# Designing a minibinder against pseudoazurin

Target, pseudoazurin from Pseudomonadota: MKLIKQSLSMLCLLALTTTAFAQTHEVLMKNRGAGGPMVYEPDYLAIQPGDTVKFIRKHKSHNAASIAELSPAGYPGFIGKIDEEIEVKYDKPGFYGIKCTPHYAQGMVMLIKVGDATLPDSYRTFKAPGIADKRFQDIYTRIEKQ

Starting binder: MVMYLKELVKEYKKYPKKYKKQMKLLLKFFKKNPNVYIDIMKNGKAIYFYFDKKKGKWGQLDEKELEEKLK

Structure prediction before any mutation:
Amino acid sequence: MKLIKQSLSMLCLLALTTTAFAQTHEVLMKNRGAGGPMVYEPDYLAIQPGDTVKFIRKHKSHNAASIAELSPAGYPGFIGKIDEEIEVKYDKPGFYGIKCTPHYAQGMVMLIKVGDATLPDSYRTFKAPGIADKRFQDIYTRIEKQ
Amino acid sequence: MVMYLKELVKEYKKYPKKYKKQMKLLLKFFKKNPNVYIDIMKNGKAIYFYFDKKKGKWGQLDEKELEEKLK
Repeated sequence: MKLIKQSLSMLCLLALTTTAFAQTHEVLMKNRGAGGPMVYEPDYLAIQPGDTVKFIRKHKSHNAASIAELSPAGYPGFIGKIDEEIEVKYDKPGFYGIKCTPHYAQGMVMLIKVGDATLPDSYRTFKAPGIADKRFQDIYTRIEKQ
Repeated sequence: MVMYLKELVKEYKKYPKKYKKQMKLLLKFFKKNPNVYIDIMKNGKAIYFYFDKKKGKWGQLDEKELEEKLK
């Protein structure tokens, strides 16, 4: 009886001490992809707090930059250099909008979900420029169906 | 915040002291490069994006680099 109780306690402790390692997720910056011209692939990414997103220069003339209106309150944001394969670590749960600065109106955007979060209503009412607005609304619709 | 010339003029009319430097630099740079965007972080740092016809791609300059280029 003691050995069985110790074995169950050790099994529970092992299950409780299992930690997920931080992951690096790759996002391609492309002139054209499955979603049309000027895209990130994927255009929606769900990650855990502590994970990193690396922006891969598949094609030239793109960057990754924060969209302040589509970021958690107090997030300082970033503006990556053109053609730079930046790595961004996300620690705070929430939803983060990303744009390619020169291709924003052409719809080069993506959304990153960090951890367990609810999409803010303010994101749906925000009007992104040009084609980006439709691409964000399409992403939000996909999230709703999940 | 990404602003094209129209948006910057609108914000400059509201807050002329806040955007005086950016307006001056953008107007000088826009005269040479009609396809220019300004991306402004919350801390007020501004990055100017332009299409480099020689390289066939977008480039960028911070305010210090742009000031040097316009001398």

None of these binders has been made or tested, so every structure and binding effect is a prediction.

## 1. D39N

Problem: Is D39N predicted to help or hurt?

Solution: It hurts greatly, leaving no reliable pose. Asp39, on the binder's second strand, forms a salt bridge with target Lys99, hydrogen-bonds to Thr101 and touches Ile79. Asparagine has a similar shape but no charge, which suggests that the salt bridge matters. The starting binder remains the running best.

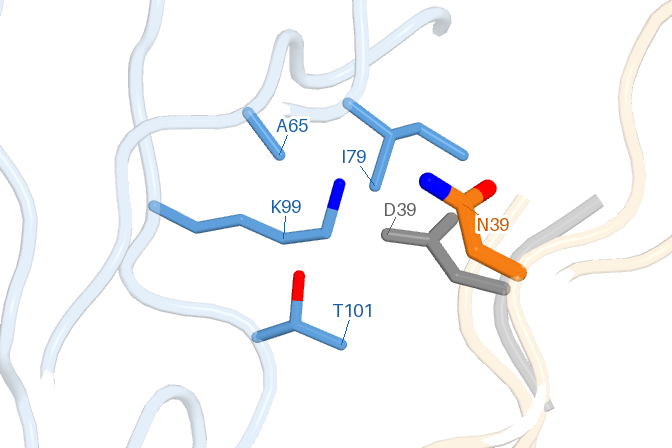
D39N laid onto the earlier pose, with the old side chain gray, the new one orange, and target Ala65, Ile79, Lys99 and Thr101 blue. Throughout, dashed lines are the polar contacts of just the one model drawn; some don't hold up in repeat predictions, and the text doesn't count them.

## 2. Q60M

Problem: Is Q60M likely to hurt the interaction with the target?

Solution: Yes, it likely hurts badly and is dropped. Gln60, on the binder's fourth strand, rests against target Lys81 and Ile82 and hydrogen-bonds to the Ile82 backbone. Methionine has similar reach but lacks the amide, which may be why no convincing complex emerges.

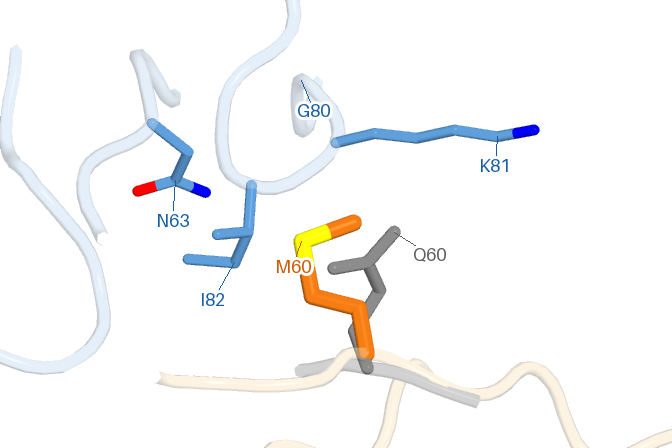
Q60M laid onto the earlier pose, near target Gly80, Lys81 and Ile82.

## 3. M41L

Problem: Is the M41L variant expected to hold the target more tightly?

Solution: Seemingly yes, and it becomes the running best. On the binder's second strand, Met41 touches only target Ile79, whereas Leu41 also meets Gly77 and Phe78. The branched, nonpolar side chain appears to fit this stretch of loop more fully.

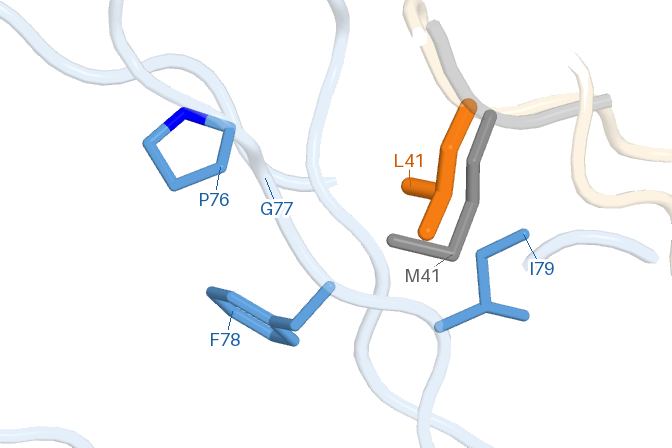
M41L beside target Gly77, Phe78 and Ile79.

## 4. D39T/K42M/W58N

Problem: Determine whether D39T/K42M/W58N retains, exceeds or falls short of the running best's predicted binding.

Solution: It falls far short, with no dependable pose. The binder gives up the charge of Asp39, the loop residue Lys42 beside target Ala68, and the fourth-strand Trp58 ring against target Ile82 and Pro102. Trp58 also bonds through the backbone to target Ser61. Losing the charge or the ring could be costly, but the effects cannot be separated.

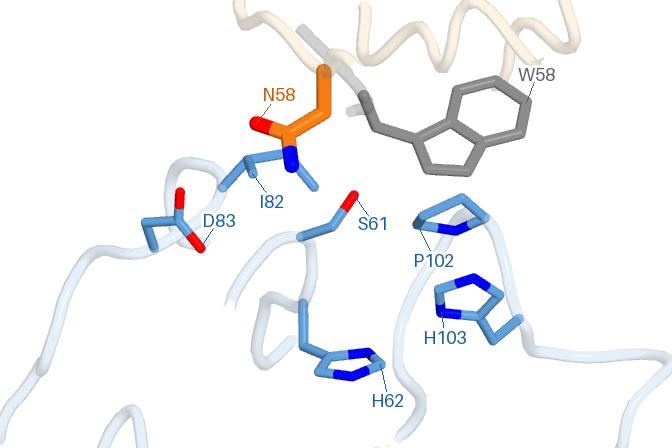
W58N laid onto the earlier pose, near target Ser61, Ile82 and Pro102.

## 5. K42P

Problem: Should we expect K42P to help or hurt?

Solution: It is predicted to help, and joins M41L in the running best. This binder loop position trades its contact with target Ala68 for one with Pro76. Proline may offer a compact nonpolar surface while stiffening the loop just after Leu41.

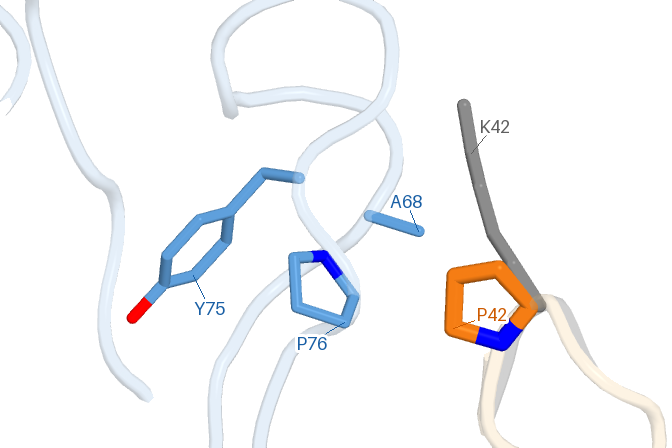
K42P with target Ala68, Tyr75 and Pro76.

## 6. F49I

Problem: Could you say whether F49I is likely to weaken the interaction?

Solution: Yes, the predicted loss is large, so phenylalanine stays. Phe49, on the binder's third strand, touches target Asn63, Ile79, Ile82 and Thr101; isoleucine keeps only the last two. Binder Lys57 also loses its salt bridge to target Asp83 and its contact with Ser61, while binder Trp58 now leans on Ser61 without the backbone hydrogen bond. The broad ring may help seat the neighboring strand.

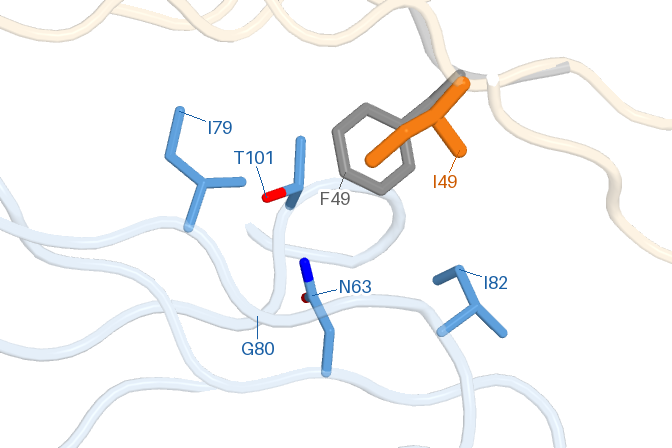
F49I among target Asn63, Ile79, Ile82 and Thr101.

## 7. I47V

Problem: Does the I47V variant grip the target more tightly in the model?

Solution: Seemingly not; its grip stays similar, and the running best is unchanged. Either side chain reaches target Ile79 from the binder's third strand, so isoleucine's extra carbon apparently adds little.

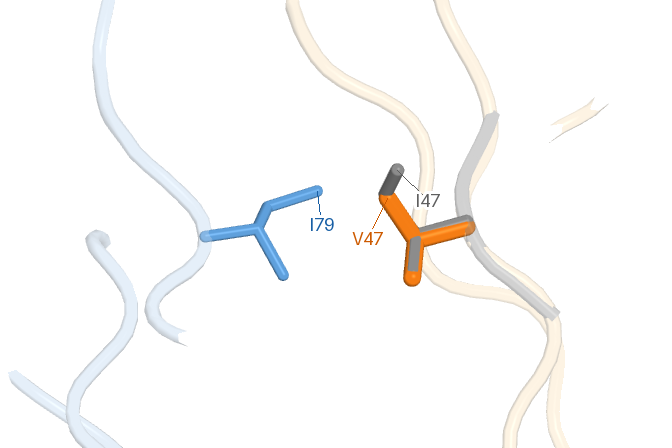
I47V next to target Ile79.

## 8. D39Y/I47G/W58L

Problem: Does D39Y/I47G/W58L match, exceed or fall short of the running best in predicted binding?

Solution: It falls far short and yields no trustworthy complex. In the binder, tyrosine replaces the charge facing target Lys99, glycine removes a side chain covering target Ile79, and leucine shrinks the surface offered to target Ile82 and Pro102. Any of these could contribute.

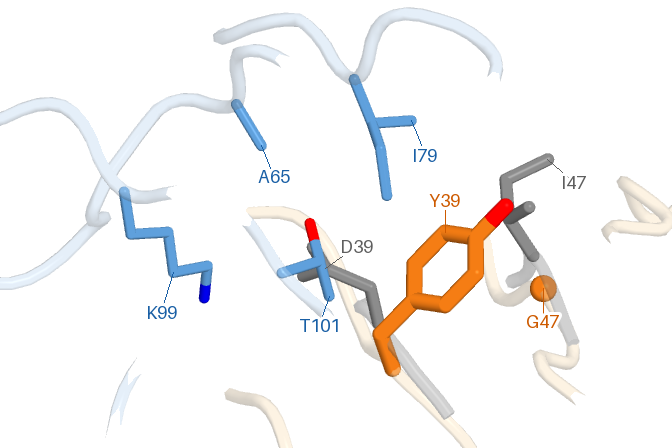
D39Y and I47G with target Ile79, Lys99 and Thr101.

## 9. D39Y/I40V/K57R

Problem: Does D39Y/I40V/K57R help or hurt in the prediction?

Solution: It hurts severely, leaving the pose uncertain. Binder Ile40, on the second strand, only grazes target Ile79. Binder Lys57, on the fourth, meets target Ser61 and pairs with Asp83, and arginine preserves its charge. Losing binder Asp39 is thus the likeliest cause, though it is not isolated here.

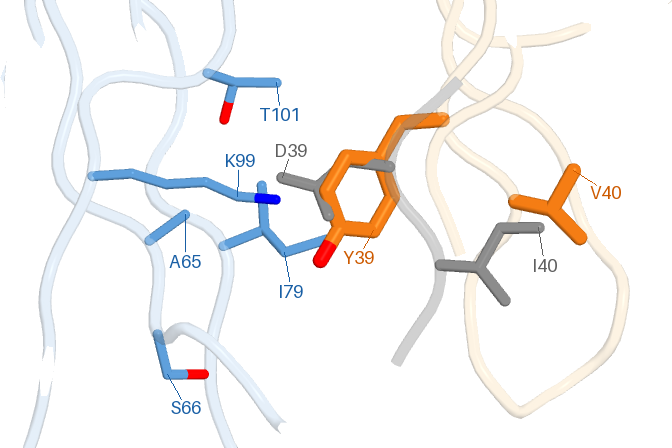
D39Y and I40V near target Ile79, Lys99 and Thr101.

## 10. F49Y

Problem: Would F49Y be likely to harm the interaction?

Solution: Yes, it likely does great harm, and no credible pose remains. Tyrosine adds just a hydroxyl to binder Phe49, whose ring sits among target Asn63, Ile79, Ile82 and Thr101. That group may lack room or a hydrogen-bond partner, so being aromatic is apparently not enough.

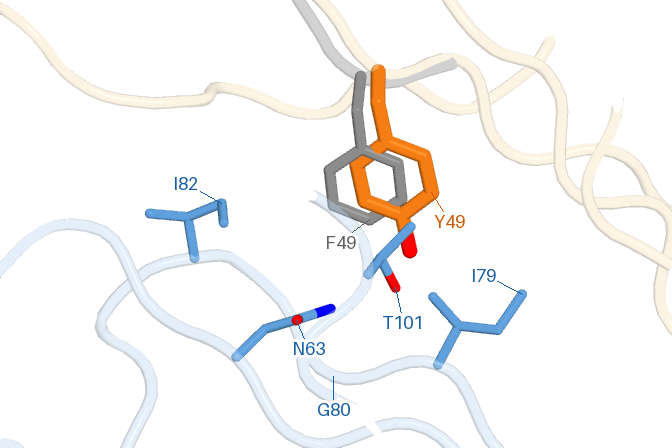
F49Y laid onto the earlier pose, among target Asn63, Ile79, Ile82 and Thr101.

## 11. V2I

Problem: Is the V2I variant predicted to hold on more firmly?

Solution: Seemingly not; its hold is about the same, so valine stays. On the binder's first strand, Val2 touches target Lys99, and isoleucine extends to Thr101 and Tyr104 as well. The added contact brings no clear benefit.

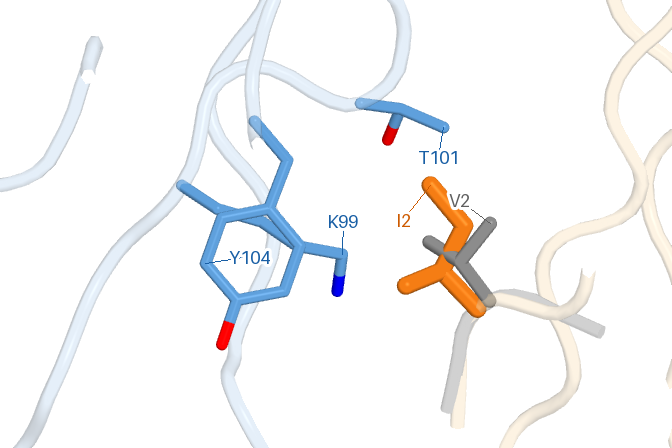
V2I beside target Lys99, Thr101 and Tyr104.

## 12. Q60D

Problem: Decide whether Q60D retains, exceeds or falls short of the running best's computed binding.

Solution: It falls far short, without a well-defined pose. Aspartate is shorter than binder Gln60 and negatively charged. If glutamine donates its hydrogen bond to the backbone carbonyl of target Ile82, a carboxylate cannot take over that role.

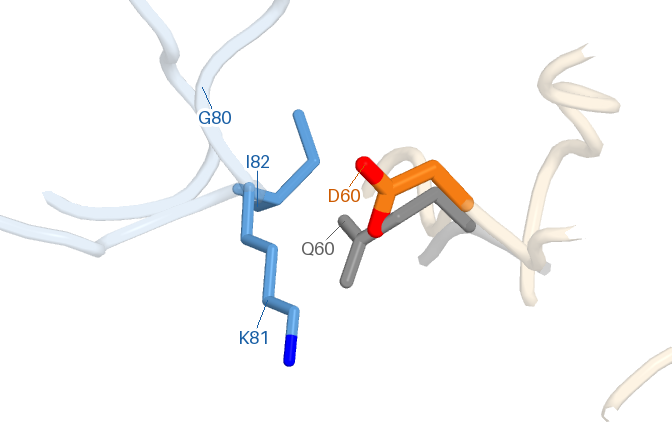
Q60D laid onto the earlier pose, near target Gly80, Lys81 and Ile82.

## 13. D39N/I47S/Q60N

Problem: Is D39N/I47S/Q60N expected to help or hurt?

Solution: It hurts greatly, and the binder cannot be placed reliably. D39N is already damaging alone. Serine adds a small polar group where binder Ile47 covers nonpolar target Ile79, and binder Asn60 may be too short to reach the target's Ile82 backbone, but their own costs remain unknown.

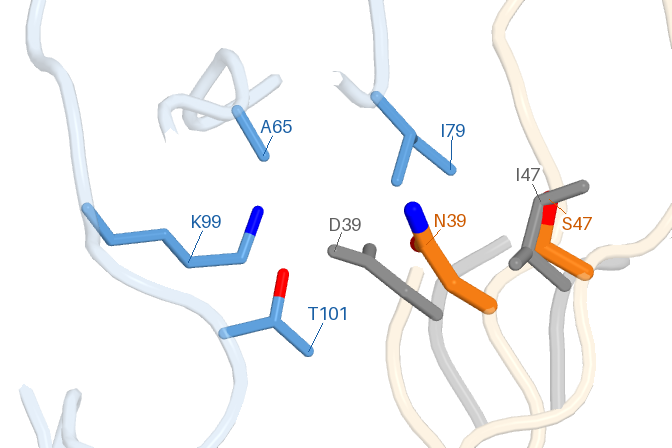
D39N and I47S laid onto the earlier pose, near target Ile79, Lys99 and Thr101.

## 14. Q60E

Problem: Is the interaction likely to suffer from Q60E?

Solution: Yes, it likely suffers badly, with no convincing pose. Glutamate matches the length of binder Gln60 and might seem suited to nearby target Lys81. Like methionine and aspartate, however, it lacks the amide NH2, which points to a need for a hydrogen-bond donor facing the target backbone.

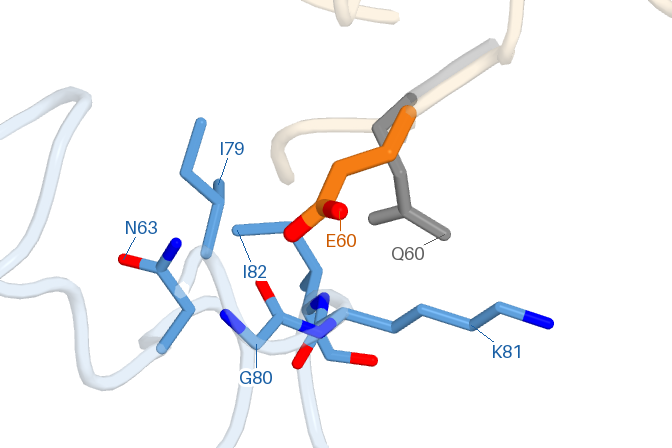
Q60E laid onto the earlier pose, near target Gly80, Lys81 and Ile82.

## 15. Y37L/I40D/F49L

Problem: Does the Y37L/I40D/F49L variant cling more tightly in the model?

Solution: Seemingly not; its grip loosens, and it is set aside. On the binder's second strand, Leu37 keeps tyrosine's contact with target Pro102, and Asp40 brushes target Ile79 as isoleucine does. Binder Leu49 keeps target Ile82 and Thr101 and gains Pro102, but loses Asn63 and Ile79. The missing Phe49 ring may matter, although the mutations are not tested separately.

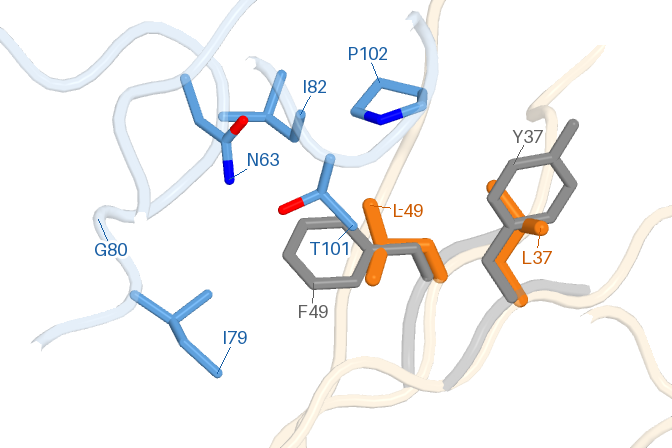
F49L and Y37L with target Asn63, Ile79, Ile82, Thr101 and Pro102.

## 16. L41R

Problem: Work out whether L41R keeps, exceeds or falls short of the running best's predicted binding.

Solution: It falls far short, and no dependable pose is found. Binder Leu41 lies against target Gly77, Phe78 and Ile79. A long, charged arginine probably suits this largely nonpolar patch poorly.

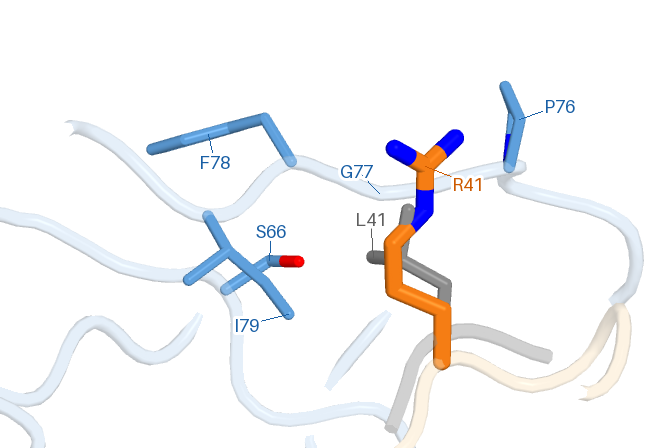
L41R near target Gly77, Phe78 and Ile79.

## 17. M23L/Y37F/I47F

Problem: Is M23L/Y37F/I47F predicted to help or hurt?

Solution: It helps greatly, and all three mutations enter the running best. Binder Phe37, lacking tyrosine's hydroxyl, touches target Thr101 as well as Pro102. Binder Phe47 presents a broader face to target Ile79, and binder Gln60 gains a hydrogen bond to the backbone of target Gly80. Position 23, in the binder's second helix, has no lasting target contact before or after. Better nonpolar packing is plausible, but no single mutation can be credited.

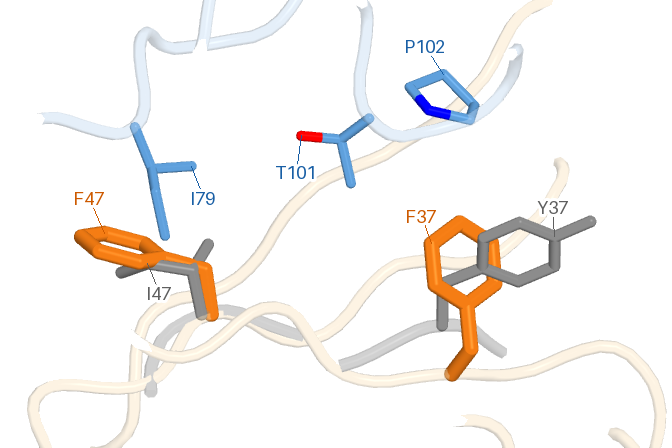
Y37F and I47F with target Ile79, Thr101 and Pro102.

## 18. K55L

Problem: Can you tell whether K55L is likely to hurt the interaction?

Solution: It probably leaves the interaction about the same, so lysine stays. This binder loop residue makes a backbone hydrogen bond to target Lys60 with either side chain, which may explain the tolerance.

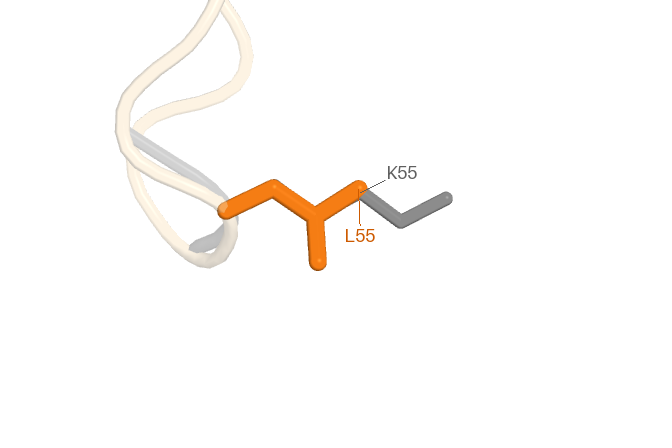
K55L, with no target residue close enough to be drawn.

## 19. D39N/F47L/F49Y

Problem: Is the D39N/F47L/F49Y variant expected to hold the target more tightly?

Solution: Seemingly not; its predicted grip loosens sharply, leaving no reliable pose. D39N and F49Y are each damaging alone in earlier variants, and here they again alter the binder residues facing target Lys99 and Ile82. The effect of trading binder Phe47 for leucine at target Ile79 cannot be distinguished.

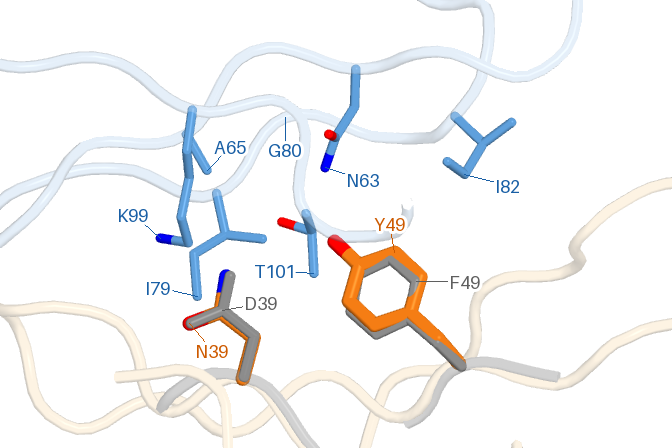
F49Y and D39N laid onto the earlier pose, near target Ile79, Ile82, Lys99 and Thr101.

## What pseudoazurin wants from a binder

The best design comes from variant 17 and carries M23L/Y37F/M41L/K42P/I47F. It has a confidently modelled interface and is predicted to bind far better than the starting binder.

Final binder: MVMYLKELVKEYKKYPKKYKKQLKLLLKFFKKNPNVFIDILPNGKAFYFYFDKKKGKWGQLDEKELEEKLK

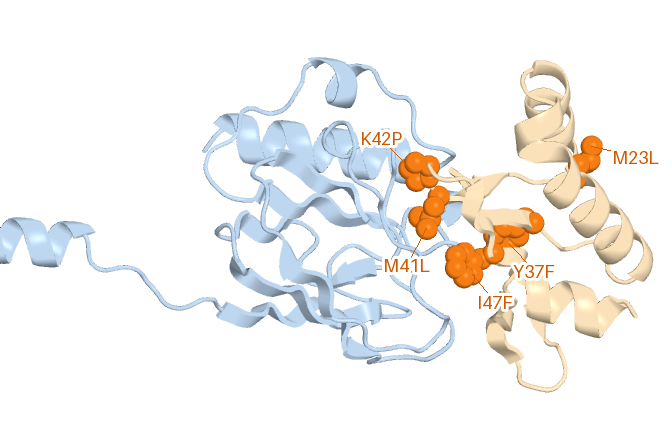
The final complex, with the target pale blue, the binder pale orange and the side chains that differ from the start as orange spheres.

The predictions favor two polar anchors on the binder: negatively charged Asp39 for target Lys99 and Thr101, and the Gln60 amide for the target backbone at Gly80 and Ile82.

Around these, they favor nonpolar binder side chains against the target's loops: Leu41 along Gly77 to Ile79, Pro42 just after it, and Phe49 against Ile82 and Thr101. Binder Phe37, at target Thr101 and Pro102, and binder Phe47, at target Ile79, are favored as part of a set with Leu23. Binder Trp58 and the salt bridge from binder Lys57 to target Asp83 seem worth keeping, though neither residue is changed alone. Binder positions 2 and 55 tolerate the substitutions tried.

In the binder, the predictions argue against removing the charge at 39, replacing the amide at 60, placing arginine at 41, and exchanging Phe49 for isoleucine or tyrosine.